# A Helical Minibinder Against Chemotaxis Protein CheX

The target was CheX, a chemotaxis protein from a Deltaproteobacteria bacterium. Its site comprised helical stretches around Glu13–Met18 and Glu89–Lys101, a loop carrying Phe20, and a helix end running into a loop at Gly69–Thr74.

Target sequence: MEPMKALRDAISEVLETMCFMCPVPLKEPPMHPDPGEHWTVVELGFGGQQAGSLRIYFPWALAVEMANGLRGETDLIPEPEETQDVLKEVTNMVAGSLLHKLDPEARLSLHLPEVLGEIQDFNPQGALAVELEGHILLARLLWNQGGGQ

The 80-residue binder faced this site with helices 1 and 4.

Starting binder sequence: MSWYEQFWRDILRLQAEAFVNKFEKYGVDIADEYRRLLEEEDFEGVLRLLERVKDNPNLRKYIRANFRVLDGILEERRKQ

Here is the predicted structure of the unmutated complex.
Amino acid sequence: MEPMKALRDAISEVLETMCFMCPVPLKEPPMHPDPGEHWTVVELGFGGQQAGSLRIYFPWALAVEMANGLRGETDLIPEPEETQDVLKEVTNMVAGSLLHKLDPEARLSLHLPEVLGEIQDFNPQGALAVELEGHILLARLLWNQGGGQ
Amino acid sequence: MSWYEQFWRDILRLQAEAFVNKFEKYGVDIADEYRRLLEEEDFEGVLRLLERVKDNPNLRKYIRANFRVLDGILEERRKQ
């Protein structure tokens, strides 16, 4: 399966089921998403010999909505650490769905997701972009499957 | 149990908390039965229960997500 298609399908699968959201893929990421937006970046590596990694860029406002949705709440502001834990879990589930599609023999293992930090200015080139709940979610997949080797 | 069945089961556990809160919010009196059927792993029973309320517009997206996960679990079981 083509890696970017698998990533799109994995994101859609997890966001529709775990988060009750309906992502719509975009043709290109916006060059400058909302300049006031703070993005939390979560990264998860794939085990084995440098098999790859997944990075997901969550706008904080979307992250809060995801955390509330998992609790069935709409009126609370979760603690930042609780919201970050939700983002790690979403990233873990996306990676699991992704590897189910790209590594059906289960030769790779998932590392633990890590919050890399918050950023406000980054180059979105090459990222998969989806729109959901009035926000933009970005994801980058480094898939080092050995290419033509 | 396959790893992908466990993947779907993990999502189902997260959905259940949110979904029960929505049942209570919208006054749909099935939360206790939903919890019981899940604890018994009676997934066909959960599907039948959700069919009774599937047309409630306040629950539509949650029911759709639940159906998708339950279908995933049952499909993985058929592969075994």

All structures and binding effects described here, however plausible, were computed rather than measured. Each mutant was compared with its parent, the best design up to that point. Substitutions always refer to the binder.

## Helix 1 and the site's rim

Versus the parent, Leu14Phe with Lys22Gln was predicted to bind better. In helix 1, the larger Phe14 kept leucine's contact with target Met18 and also reached Glu89. Gln22 still lay against target Gly72 and added a hydrogen bond to its backbone. Either gain could have helped, and both substitutions were carried forward.

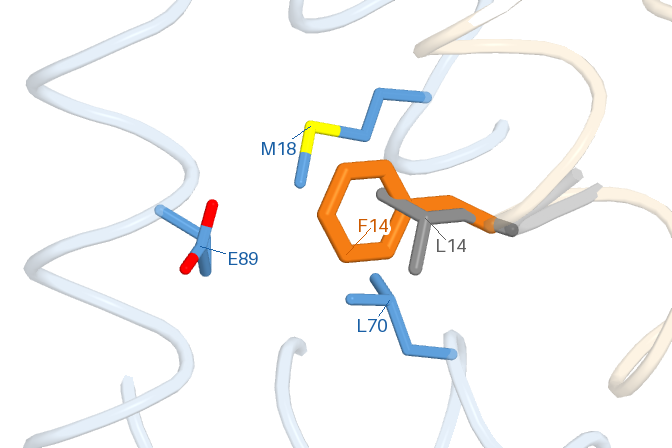
Leu14Phe beside target Met18, Leu70 and Glu89, with the old side chain gray, the new one orange and target residues blue. The close-ups each come from a single predicted structure, whose polar contacts are dashed; some don't hold up in repeat predictions, and the text doesn't count them.

The mutant combining Asn21Trp and Arg68Glu was modelled as affinity-lowering. Trp21 exchanged a hydrogen bond to the backbone of target Arg71 for one to Gly72, while binder Gln22 lost its own. In helix 4, Glu68 replaced a salt bridge to target Glu16 with a probably repulsive pairing of negative charges.

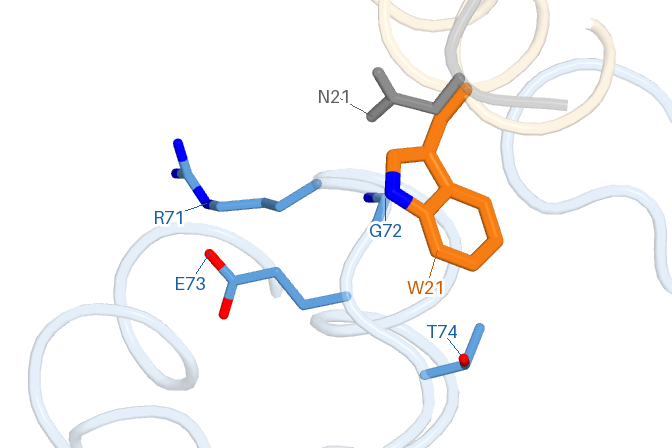
Asn21Trp beside target Arg71, Gly72, Glu73 and Thr74.

Trp3His with Asn21Gln was expected to make the binder less potent. At the start of helix 1, tryptophan had covered target Gly96, Ser97 and His100, whereas the smaller histidine made no lasting contact. Gln21 preserved asparagine's interactions, so the missing indole ring was the likelier cause.

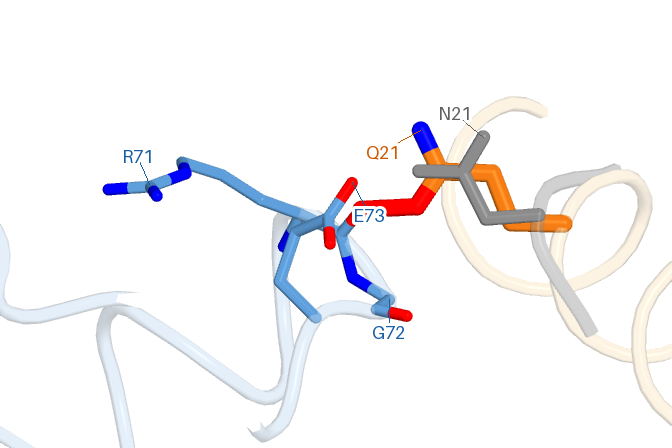
Asn21Gln beside target Arg71, Gly72 and Glu73.

## Around target Thr17 and Met93

Against the parent, Ile11Leu with Gln15Leu was predicted to bind far worse. In mid-helix 1, Ile11 had nestled against target Thr17, Met18 and Met93, while Gln15 had hydrogen-bonded to the Thr17 backbone, which a leucine side chain cannot do. The mutant could not be reliably placed on the target, leaving each substitution's share unknown.

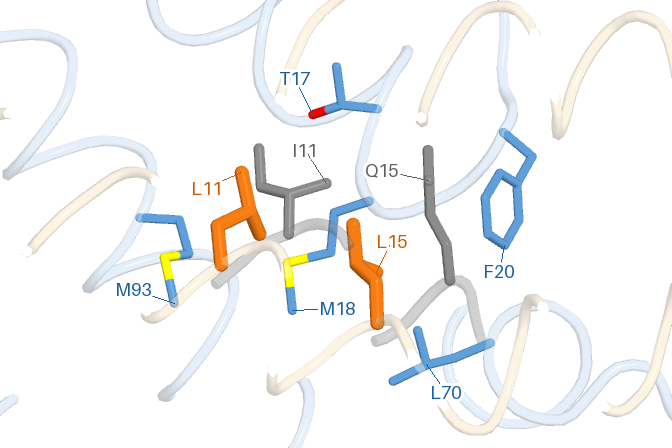
Ile11Leu and Gln15Leu with target Thr17, Met18, Phe20, Leu70 and Met93.

The Glu17Asp and Phe67Arg mutant was computed to be affinity-enhancing. Position 17 in helix 1 only grazed target Arg71 before and after, and gave up a faint contact with Leu70. Position 67 in helix 4 had no consistent target contact either way. The contacts did not explain the gain, and both substitutions joined the parent.

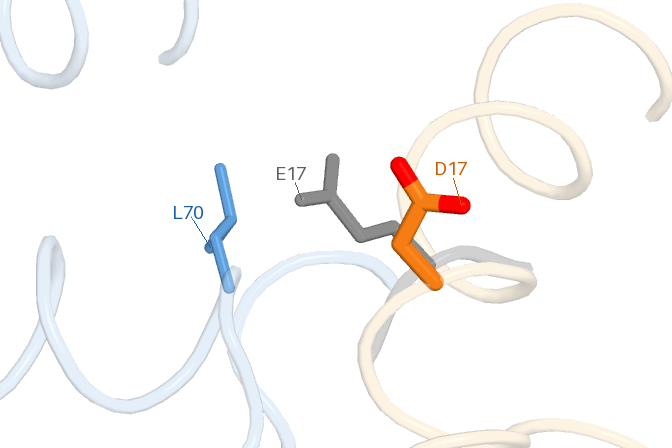
Glu17Asp near target Leu70.

Phe7Gln with Ile11Val was expected to leave the binder far less potent. Phe7 in helix 1 had spanned target Glu13, Val14, Met93 and Ser97. Glutamine hydrogen-bonded to the Met93 backbone and touched Gly96 but left the other three, and the shorter Val11 no longer reached Met93. Binder Trp3 and Tyr4 also lost contacts. One polar bond apparently could not replace this packing.

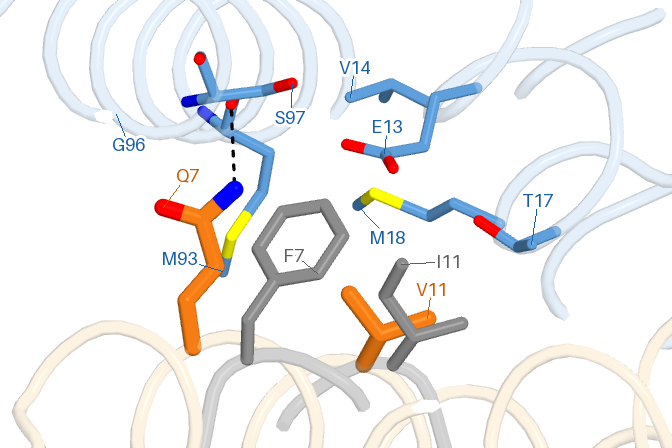
Phe7Gln and Ile11Val with target Glu13, Val14, Thr17, Met18, Met93, Gly96 and Ser97.

Relative to the parent, Phe7Ile with Lys61Phe showed far worse predicted binding. No dependable bound arrangement emerged. Lys61 in helix 4 had merely brushed target Phe20, so suspicion fell on position 7, where isoleucine kept the hydrophobicity but lacked the broad, flat ring.

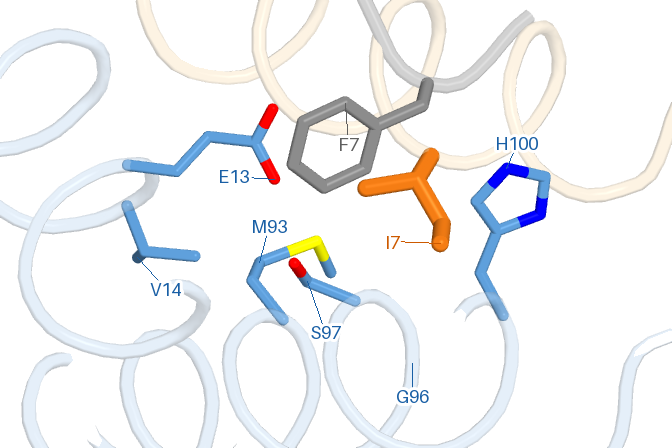
Phe7Ile with target Glu13, Val14, Met93, Gly96, Ser97 and His100.

The single mutant Gln15His was modelled as affinity-lowering. Histidine retained both the hydrogen bond to the target Thr17 backbone and the contact with Phe20, but binder Ala18 parted from target Leu70. The rigid ring may have disturbed the neighboring fit.

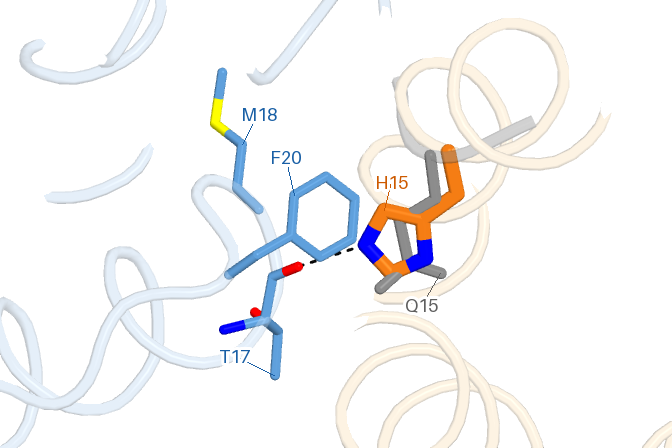
Gln15His beside target Thr17, Met18 and Phe20.

Gln15Lys was expected to render the binder far less potent. Lysine touched target Thr17, Met18 and Phe20 and hydrogen-bonded to the backbones of Met18 and Gly69. However, the bond to Thr17 disappeared, and binder Ala18 again left target Leu70. Holding a charge among largely nonpolar neighbors may have cost more than the new bonds returned.

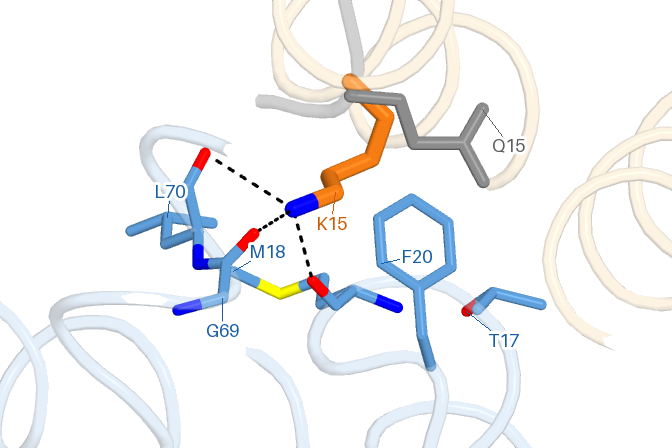
Gln15Lys beside target Thr17, Met18, Phe20, Gly69 and Leu70.

Versus the parent, Phe14Tyr was predicted to bind about equally well. Tyrosine added a hydrogen bond to target Glu89 and a contact with Leu70 but relinquished Met93. These changes seemingly cancelled, and Phe14 stayed.

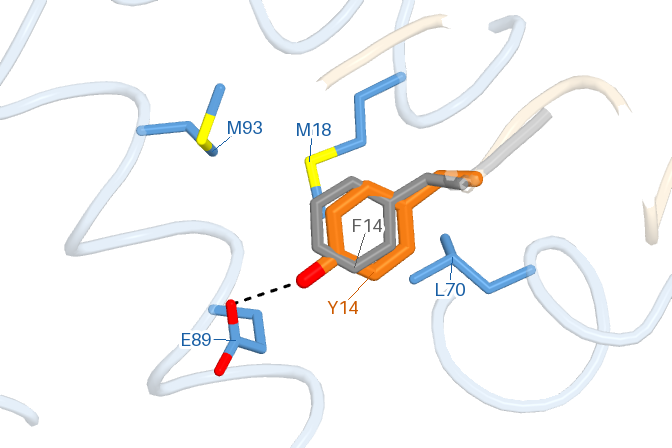
Phe14Tyr beside target Met18, Leu70, Glu89 and Met93.

The Trp8Leu mutant was computed to be strongly affinity-lowering. From helix 1, tryptophan had lain across target Glu13 and Thr17, and leucine held neither. Binder Trp3 and Tyr4 shed contacts too, although Phe7 gained target Gly96. The large ring probably helped seat this whole end of the helix.

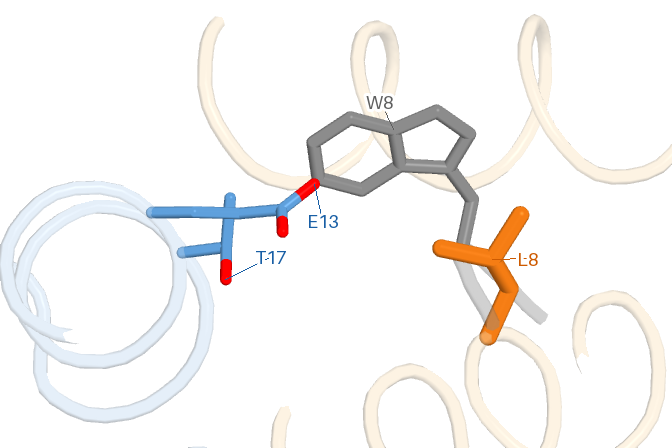
Trp8Leu beside target Glu13 and Thr17.

Ile11Val with Arg64Leu was expected to make the binder far less potent. Valine, one carbon shorter, again kept target Thr17 and Met18 but missed Met93. In helix 4, position 64 lost only a glancing contact with target Cys22. Both valine mutants thus pointed to position 11, though neither isolated it.

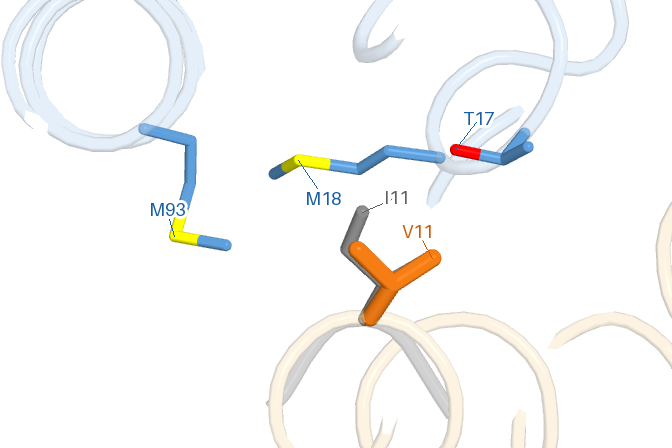
Ile11Val beside target Thr17, Met18 and Met93.

## Around target Phe20

Compared with the parent, Gln15Glu with Arg64Ile was predicted to bind worse. Glutamate stayed against target Phe20 but lost the hydrogen bond to the Thr17 backbone, consistent with its lack of glutamine's amide donor. Ile64 made no lasting target contact, and its contribution was unresolved.

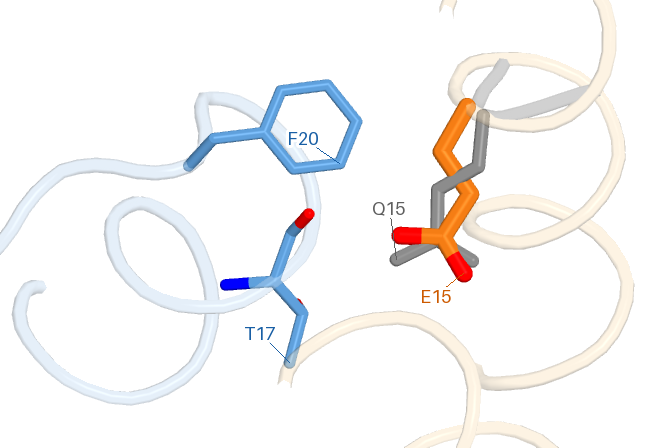
Gln15Glu beside target Thr17 and Phe20.

The Phe19Met mutant was modelled as affinity-enhancing. Phenylalanine at this helix 1 position had not consistently met the target, whereas methionine settled against target Phe20. Its flexible chain presumably reached a surface that the rigid ring could not. This mutant became the parent.

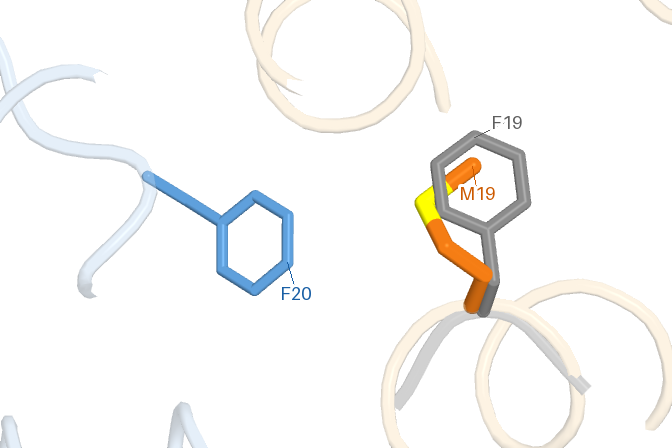
Phe19Met beside target Phe20.

Ala18Phe was expected to leave the binder less potent. Alanine in helix 1 had fitted against target Phe20 and Leu70; phenylalanine kept Phe20 but traded Leu70 for Gly69 and Gly72. Binder Phe14, Lys25 and Ala65 lost their contacts with target Met93, Thr74 and Thr17, respectively, suggesting that the bulk wedged the surfaces apart.

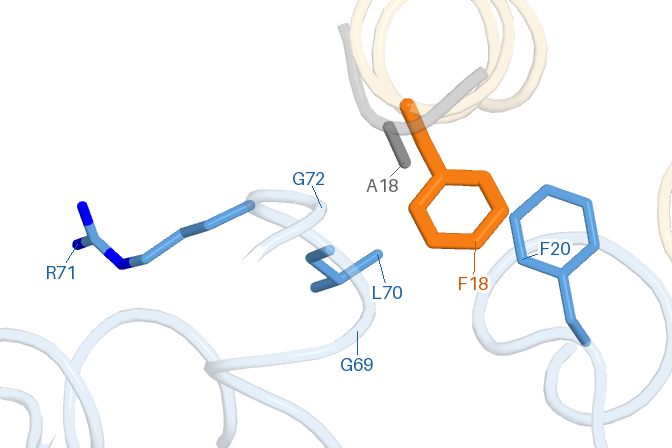
Ala18Phe beside target Phe20, Gly69, Leu70, Arg71 and Gly72.

## Along the target's Glu13 helix

Against the parent, Trp8Tyr with Lys61Ala was predicted to bind far worse. Tyrosine hydrogen-bonded to target Glu13 but did not reproduce tryptophan's packing on Glu13 and Thr17. Binder Asp10 and Phe14 left target Met93, and Met19 left Phe20. Position 61 remained marginal, so the smaller ring at position 8 was the more plausible cause.

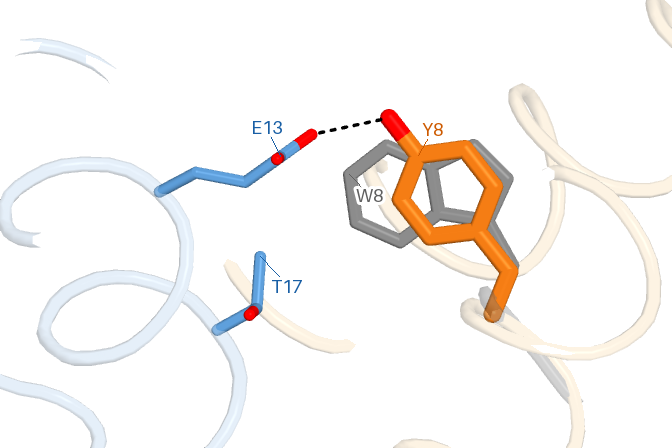
Trp8Tyr beside target Glu13 and Thr17.

The Tyr4Asp mutant was computed to be roughly affinity-preserving. Early in helix 1, tyrosine had hydrogen-bonded to target Glu13 and Lys101 and rested on His100, while aspartate only skimmed His100. Binder Trp3 and Phe7 lost some packing, but new contacts from Met1, Ser2 and Trp3 may have compensated. The parent kept Tyr4.

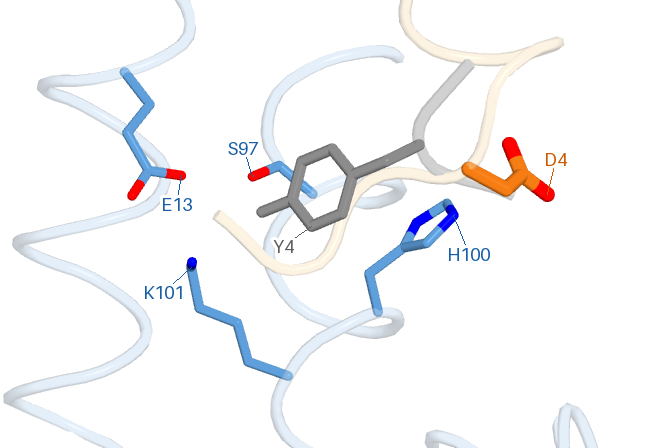
Tyr4Asp beside target Glu13, Ser97, His100 and Lys101.

Ile11Met with Arg68Ala was expected to render the binder far less potent. Methionine kept isoleucine's partners and added target Val14, but binder Phe7 lost Val14, Trp8 lost Thr17 and Trp3 lost Ser97. Ala68 also forfeited the salt bridge to target Glu16. Crowding, the missing charge, or both could have been responsible.

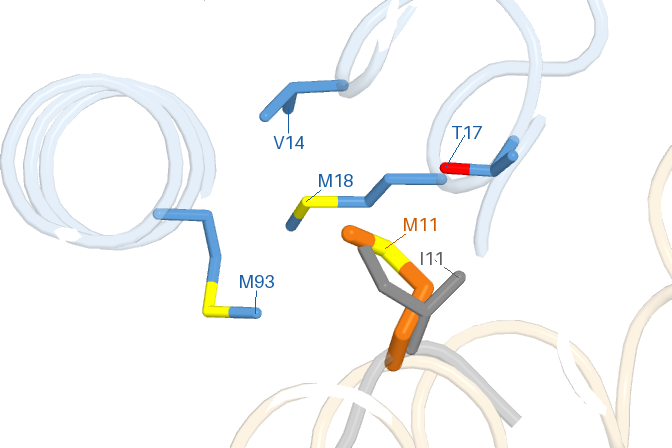
Ile11Met beside target Val14, Thr17, Met18 and Met93.

## The interface as a whole

The best design carried Leu14Phe, Glu17Asp, Phe19Met, Lys22Gln and Phe67Arg. It was predicted to bind far better than the starting binder, with a confidently modelled interface.

Final binder sequence: MSWYEQFWRDILRFQADAMVNQFEKYGVDIADEYRRLLEEEDFEGVLRLLERVKDNPNLRKYIRANRRVLDGILEERRKQ

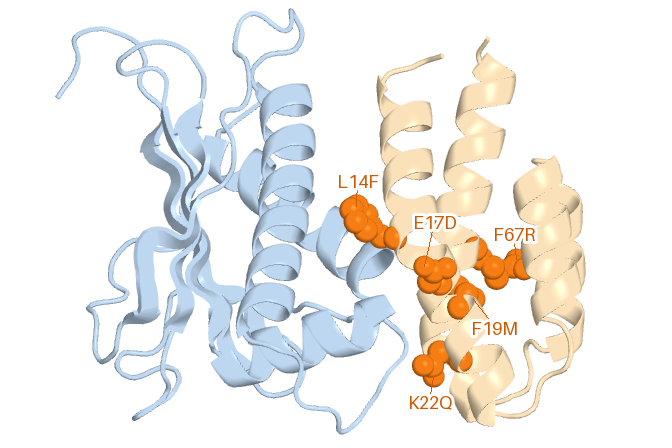
The final complex, with the target pale blue, the binder pale orange and side chains that differ from the start as orange spheres.

The predictions favored a closely fitted nonpolar stripe on binder helix 1: Trp8 over target Glu13 and Thr17, Phe7 against Val14 and Met93, and Ile11 against Thr17, Met18 and Met93. Binder Trp3 appeared useful beside target His100, although, like positions 7 and 11, it was changed only in double mutants. Position 14 accepted phenylalanine or tyrosine, and Tyr4 was replaceable.

Around target Phe20, the models favored a neutral amide at binder position 15, a small residue at 18 and flexible methionine at 19. With less certainty, they supported Gln22 bonding to the target Gly72 backbone and a positive residue at 68 facing target Glu16. They argued against shrinking the aromatic rings at 7 and 8, reshaping Ile11, charging position 15, enlarging Ala18, or trading close packing for an extra hydrogen bond.